The starting design was a 71-residue minibinder that laid the face of a β-sheet against its target, a nuclear transport factor 2 family protein from Thermoleophilia. All structures and outcomes here were computed, so each verdict rests on prediction rather than experiment.

Target sequence: MSQENVEIVRELTKRFEGGDRESWRQVVAKDAIWDTSATTIPQAGVYEGHVGIERFFTDWLGTWENPEVETQDLIDAGDSVIQVFRWKVRGKASGVETEATMFGVYDVREGWVVRFRQYESREQAIEAAGLSE

Starting design: MIVKFRKIDDDGTTYEIEVDPEDENKPVHGATETDDYLLDEAVFPATGKAQVIFLDKKTKKAKLLFGFKRI

Predicted complex (target, then binder):
């Protein structure tokens, strides 16, 4: 059921946001695809498997001082779940803090997260999840 | 050696960053300041990309800017 998928993604986001390097692996398929290539961030790309996902996070976290990710909303899209999330970051040179809203689409199959796609607009995420008709 | 990065917004506003990296394969952290704003920069010379916090000095509000390109 699609509500079960939302709860799976909710659990995954809690594990990521808590910094638990092992427990998120228990929700994400071993061959999952983490696709940030639709964004304009320097780390944009397609990352494969748990190793690829960890590399994405290592590179992104290293850019900032005290970076945080906070999920703002999870939207049921059937076999997919749309995440609205906020990056909270501090610049290493000036200490200036700010935040940006990002959008993600998680694909869930048989209780496993099998793909994540990241977008910089709500409309892109809605379309990717198949809801914008 | 000085390397330059530029972003042009939809309204034509242009932001420019210059850095002098000791090693082009390492990210460079720095700041660019004008009368109107501060840019807090993480610059990746090898990939030609940057991540930037923009601080508007008049309003005191900050935002992330993406889409800088090496020129």
């Amino acid at each position: 059921m699609s509500q079960e998928n939302v709860e799976i993604v909710r659990e995954l986001t809690k594990r990521f946001e808590g910094g638990d390097r092992e427990s998120w692996r228990q929700v994400v398929a071993k061959d999952a695809i983490w696709d940030t290539s639709a964004t304009t961030i320097p780390q944009a790309g397609v990352y494969e498997g748990h190793v690829g996902i960890e590399r994405f996070f290592t590179d992104w976290l290293g850019t900032w001082e005290n970076p945080e990710v906070e999920t703002q909303d999870l939207i049921d899209a059937g076999d997919s779940v749309i995440q609205v999330f906020r990056w909270k970051v501090r610049g290493k040179a000036s200490g200036v803090e700010t935040e940006a809203t990002m959008f993600g689409v998680y694909d869930v199959r048989e209780g496993w997260v099998v793909r994540f796609r990241q977008y910089e607009s709500r409309e892109q995420a809605i379309e990717a999840a198949g809801l914008s008709e | 050696m000085i390397v330059k990065f530029r972003k042009i917004d939809d309204d034509g506003t242009t932001y420019e960053i210059e850095v002098d990296p000791e090693d082009e394969n390492k990210p460079v952290h720095g700041a660019t300041e004008t009368d109107d704003y501060l840019l807090d920069e993480a610059v990746f010379p090898a990939t030609g990309k940057a991540q930037v916090i923009f601080l508007d000095k008049k309003t005191k509000k900050a935002k992330l800017l993406f889409g800088f390109k090496r020129i």

The binder's Ile53, Leu55 and Leu64 covered a largely hydrophobic target patch around Trp64, Val89, Val96 and Ala100. Its sixth strand formed backbone hydrogen bonds to target Thr98, and its Asp40 hydrogen-bonded to the target loop at Ala93 and Ser94. Binder Phe44, Lys49, Gln51 and Phe66 gathered around a second target loop, from Thr40 to Gln43.

## Mutant 1

Gly30Ser, Ala50Leu and Leu64Asp together made predicted binding far weaker, with no reliable placement on the target. Binder Leu64 had rested against target Trp64, Val89 and Ala100, whereas the other two residues had been peripheral. Burying a carboxylate there would probably be costly, although that mutation was not isolated.

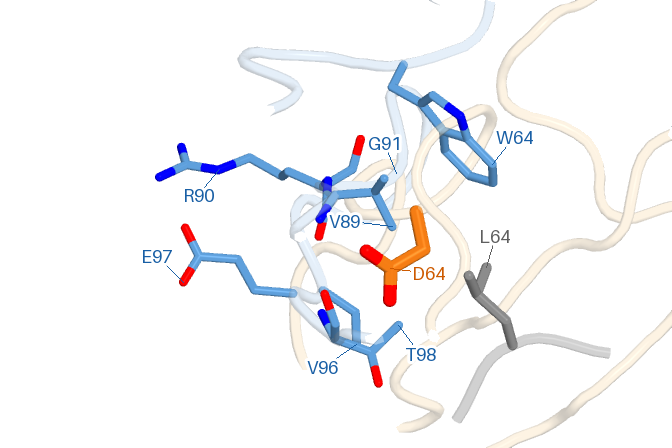
Leu64Asp overlaid on the earlier pose near target Trp64, Val89 and Thr98, with the old side chain gray, the new one orange and target residues blue. Each close-up shows one of several predicted models, with close polar atoms joined by dashes; the description keeps to bonds found in a majority of the models.

## Mutant 2

The pair Leu64Ile and Gly67Lys scored far below the starting design, and its position was uncertain. Isoleucine is as hydrophobic as leucine but branches nearer the backbone, so it may have fitted poorly beside target Trp64. Alternatively, the binder loop that skimmed target Thr40 may have needed glycine's flexibility.

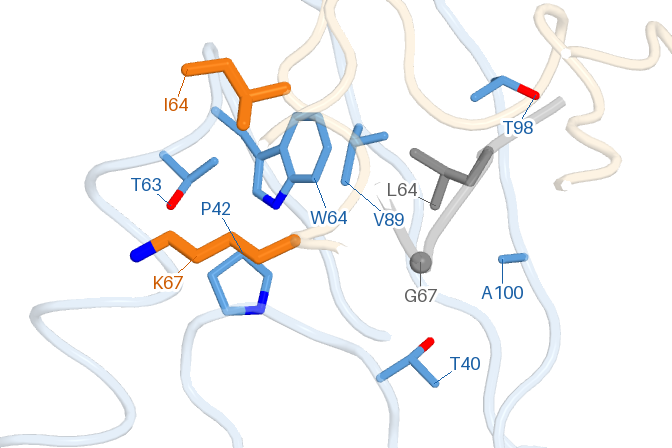
Leu64Ile and Gly67Lys superimposed on the earlier pose, with target Thr40, Trp64 and Ala100.

## Mutant 3

With Ala50Leu and Ile53Phe, the design was predicted to bind much worse, and no dependable complex emerged. Binder Ile53 had nestled among target Trp64, Arg90, Val96 and Thr98, where a rigid ring might not fit. Ala50Leu, beside target Pro42, could also have been responsible.

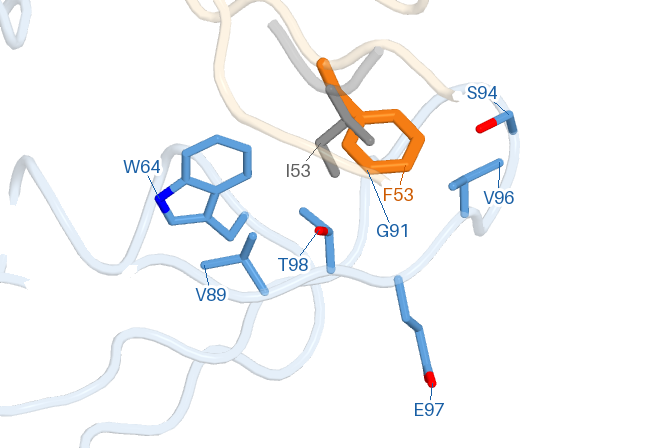
Ile53Phe placed on the earlier pose among target Trp64, Val96 and Thr98.

## Mutant 4

Ala62Thr alone had a positive predicted effect and was carried forward. The binder's alanine had bonded to target Thr98 through its backbone. Threonine kept a hydrogen bond to that residue and added one to the backbone of target Glu97, suggesting that a small hydroxyl-bearing side chain suited this strand edge.

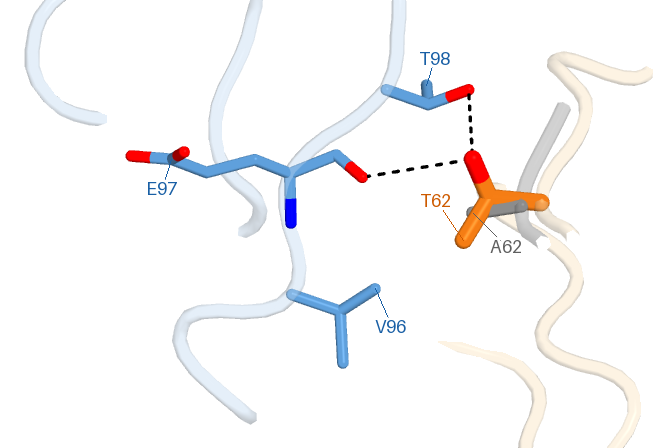
Ala62Thr beside target Val96, Glu97 and Thr98.

## Mutant 5

His29Phe with Lys49Arg scored above the best design so far, and both were kept. Like the histidine, binder Phe29 lay against target Thr63 and Lys92, but offered a less polar surface. Binder Arg49 retained contact with target Pro42 and gained a hydrogen bond to the backbone of target Ile41, plausibly through its longer reach. Either mutation could have supplied the gain.

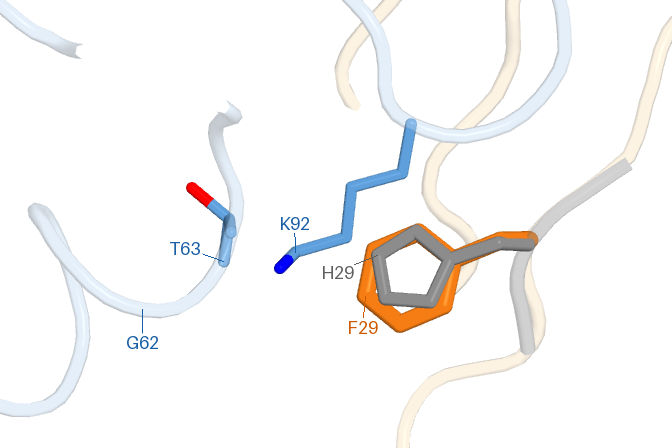
His29Phe near target Gly62, Thr63 and Lys92.

## Mutant 6

Predicted binding fell sharply with Phe29Thr, Thr62Ser and Leu64Phe. Binder Thr29 lost the ring's contacts with target Thr63 and Lys92, while Ser62 still hydrogen-bonded to target Glu97 and Thr98. Binder Phe64 touched more of the target, including Trp87 and Glu99, but binder Phe44 and Gln51 lost hold of target Thr63. The larger ring may have shifted the sheet.

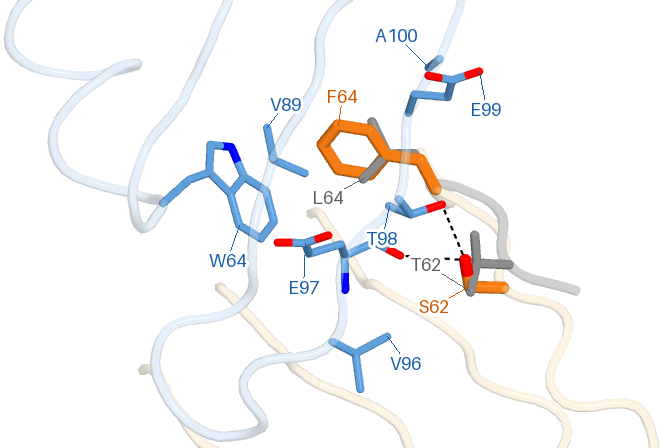
Leu64Phe and Thr62Ser with target Trp64, Glu97, Thr98 and Ala100.

## Mutant 7

The combination of Ala31Lys, Phe44Tyr and Phe66Leu was predicted to bind better and became the best design so far. Binder Tyr44 stayed against target Pro42 and added hydrogen bonds to target Gln43 and Thr63, a plausible benefit of its hydroxyl. Binder Leu66 kept only target Ile41 from the phenylalanine's broad footprint, and Lys31 remained marginal. Binder Arg49 also reached the backbone of target Thr39. No mutation could be credited individually.

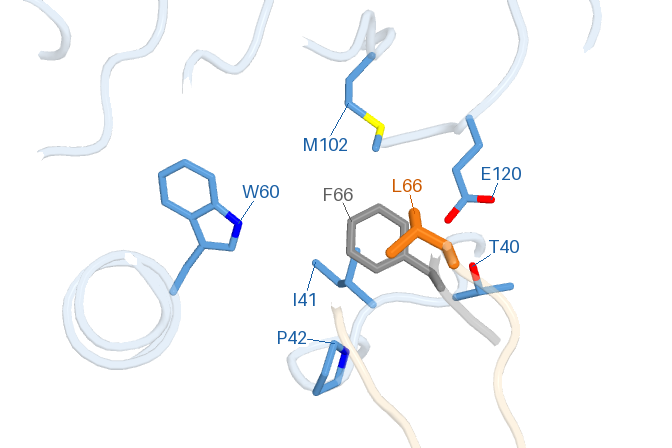
Phe66Leu near target Thr40, Ile41, Pro42 and Met102.

## Mutant 8

Phe5Tyr, Thr47Leu and Gln51Ala had a large negative predicted effect, leaving the binding mode unresolved. Binder Gln51 had hydrogen-bonded to target Gln43 and Thr63, which an alanine side chain cannot do. Binder Thr47 had only grazed target Pro42, and Phe5 had no lasting contact. This mutant alone could not show which change mattered.

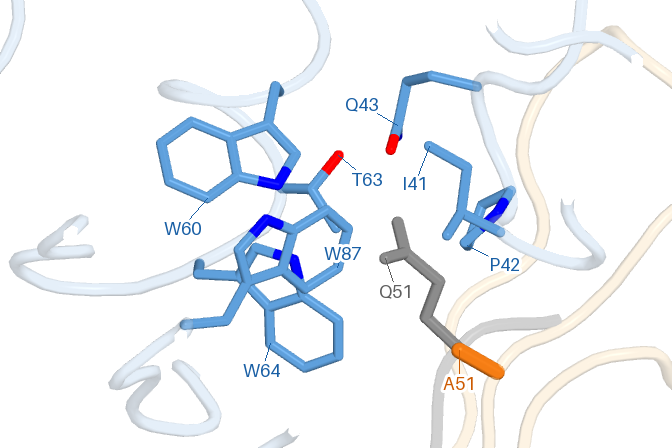
Gln51Ala among target Pro42, Gln43, Thr63 and Trp64.

## Mutant 9

On its own, Leu64Arg made predicted binding much weaker, and the binder could not be placed with confidence. Its leucine had been sitting against target Trp64, Trp87 and Ala100. A long, charged side chain probably suited neither the shape nor the nonpolar character of this site.

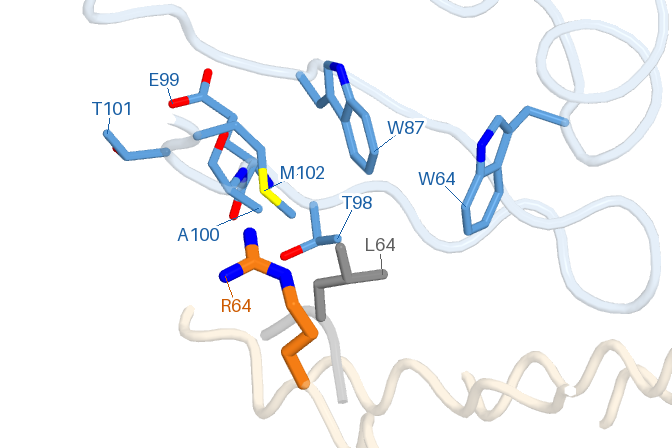
Leu64Arg overlaid on the earlier pose near target Trp64, Trp87 and Ala100.

## Mutant 10

Leu38Ile plus Thr47Leu scored far below the best design so far and yielded no trustworthy arrangement. Binder Leu38 had merely brushed target Ser94 and Val96, as Thr47 had target Pro42. Such light contacts did not explain so large a loss.

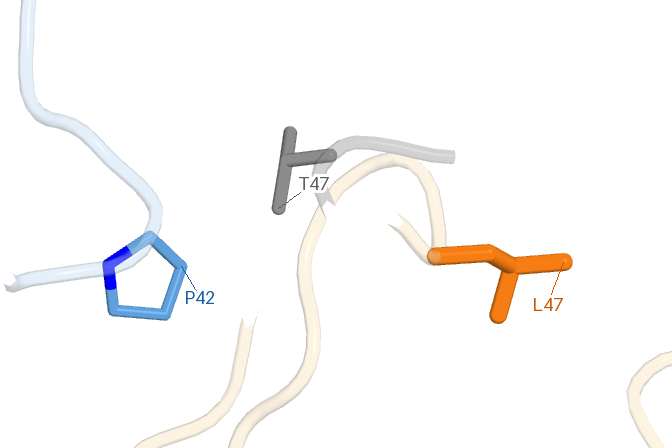
Thr47Leu superimposed on the earlier pose beside target Pro42.

## Mutant 11

A mutant carrying Phe5Tyr, Asp11Asn and Val43Ala was predicted to bind far worse. None of these binder positions touched the target consistently, before or after. Yet binder Phe29 lost target Thr63 and Lys92, and Gln51 lost its bond to target Gln43, suggesting an indirect effect through the binder's fold.

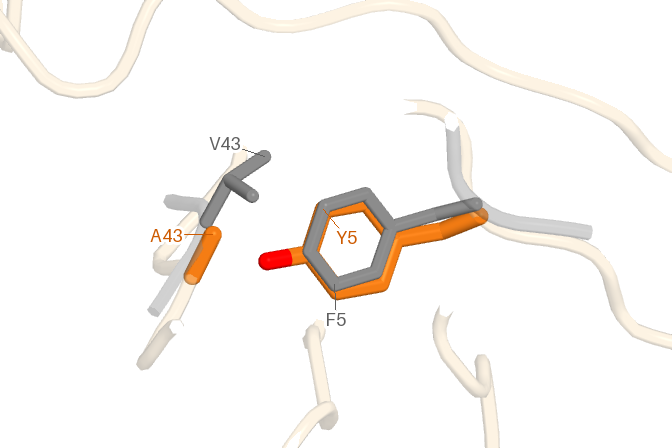
Phe5Tyr and Val43Ala, with no target residue close enough to be drawn.

## Mutant 12

For Asp40Leu, Gln51Phe and Lys63His, the predicted effect was strongly negative, with no credible docked structure. Leucine could not reproduce the side-chain hydrogen bonds of binder Asp40 to target Ala93 and Ser94, and phenylalanine may have crowded target Pro42 and Trp64. Binder Lys63 had bonded through its backbone, making its replacement a less obvious cause.

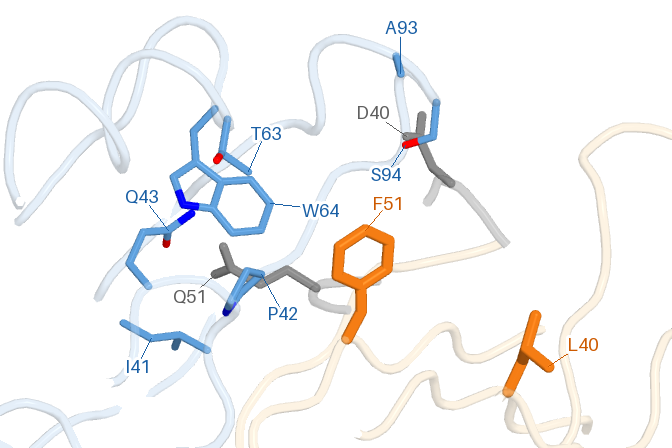
Gln51Phe and Asp40Leu with target Pro42, Trp64, Ala93 and Ser94.

## Mutant 13

Asp40Glu, Arg49Leu and Gln51Pro likewise left predicted binding far weaker and the placement doubtful. Glutamate kept the charge of binder Asp40 but may have overreached the target's Ser94 loop. Leucine lacked arginine's donors for the backbone of target Thr39 and Ile41, and proline could have distorted the binder's fifth strand. These possibilities were not separated.

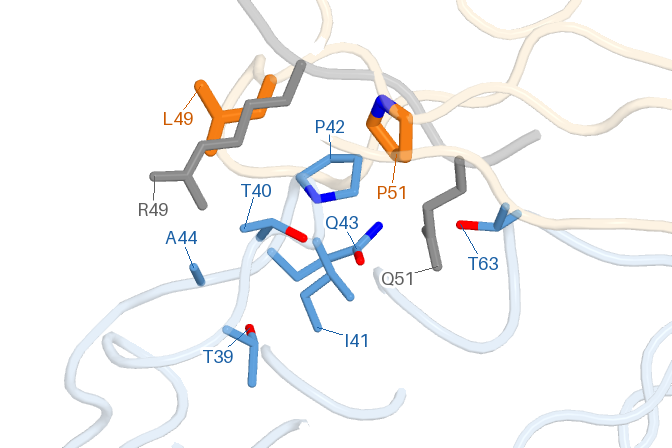
Gln51Pro and Arg49Leu placed on the earlier pose along target Thr39 to Ala44.

## Mutant 14

Pro21Ala with Leu38Ile was predicted to bind worse. Binder position 21 stayed clear of the target, while Ile38 still skimmed target Ser94 but no longer Val96. Both mutants containing Leu38Ile had lost ground, hinting that leucine fitted better, although neither tested it alone.

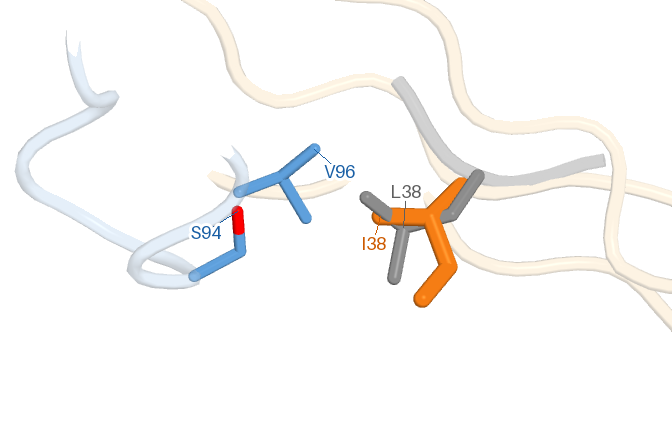
Leu38Ile beside target Ser94 and Val96.

## Mutant 15

Predicted binding was stronger with Glu41Phe, Thr47Leu and Gln51Ala, and all three were retained. Binder Ala51 still touched target Pro42 and Trp64 but gave up the glutamine's hydrogen bonds, and Arg49 lost its bond to target Thr39. Binder Leu47 remained peripheral, Phe41 made no lasting contact, and Leu66 picked up target Thr40.

These contacts did not readily explain the gain. Mutant 8 had carried the same Thr47Leu and Gln51Ala, with Phe5Tyr in place of Glu41Phe, so the opposite outcomes apparently depended on positions outside the interface.

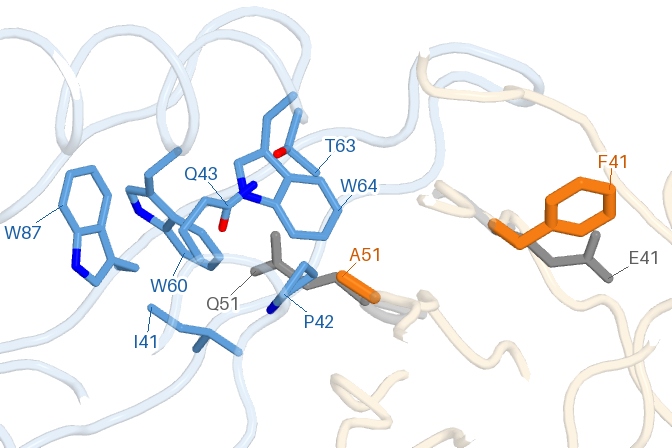
Gln51Ala and Glu41Phe, with target Pro42, Gln43, Thr63 and Trp64.

## Mutant 16

Phe29Tyr, Leu64Lys and Leu66Met scored well below the best design so far, a large drop that left no convincing complex. Lysine put a charge where binder Leu64 had met target Trp64 and Ala100, the likeliest cause given mutant 9. The added hydroxyl near target Thr63 and Lys92, or the more flexible methionine near target Ile41, may also have contributed.

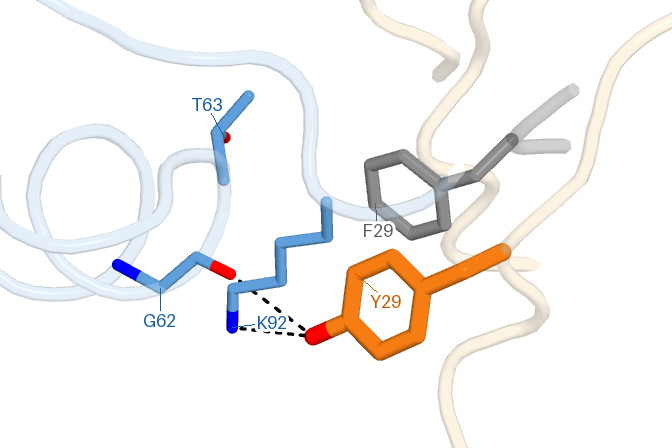
Phe29Tyr near target Gly62, Thr63 and Lys92.

## The final design and the target's preferences

Mutant 15 was the best overall, combining its own mutations with those of mutants 4, 5 and 7. Its interface was modelled with confidence, and it was predicted to bind far better than the starting design.

Final design: MIVKFRKIDDDGTTYEIEVDPEDENKPVFGKTETDDYLLDFAVYPALGRAAVIFLDKKTKKTKLLLGFKRI

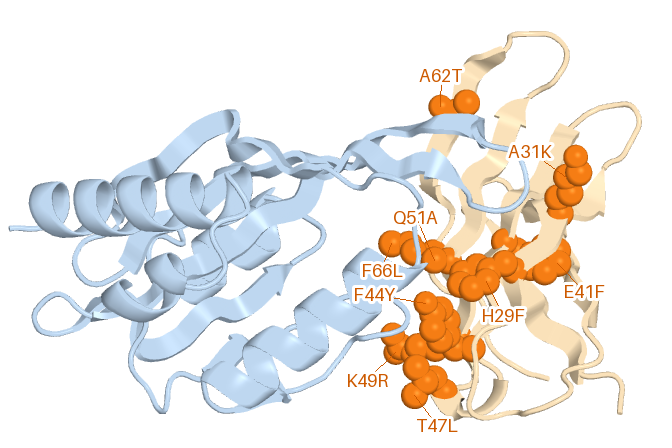
The final complex, with the target pale blue, the binder pale orange and side chains that differ from the start as orange spheres.

The predictions favored a hydrophobic center of moderately sized side chains, with binder Ile53, Leu55 and Leu64 over target Trp64, Val96 and Ala100. Around it, they favored hydrogen bonds from binder Asp40 to the target's Ser94 loop, and from binder Thr62 and the Lys63 backbone to the target strand at Glu97 and Thr98. Ala62Thr was the only gain traced to a single mutation.

The preferred combinations also placed binder Phe29 against target Thr63 and Lys92, and binder Tyr44 within hydrogen-bonding reach of target Gln43 and Thr63. Binder Arg49, Ala51 and Leu66 lined the target's Pro42 loop, where position 51 did not always need a polar side chain.

The predictions argued most clearly against a charge at binder position 64, and every mutant that replaced this leucine fared far worse. Replacing binder Asp40, enlarging Ile53, putting phenylalanine or proline at position 51, and introducing Phe5Tyr or Leu38Ile were also disfavored, though only in combination with other mutations.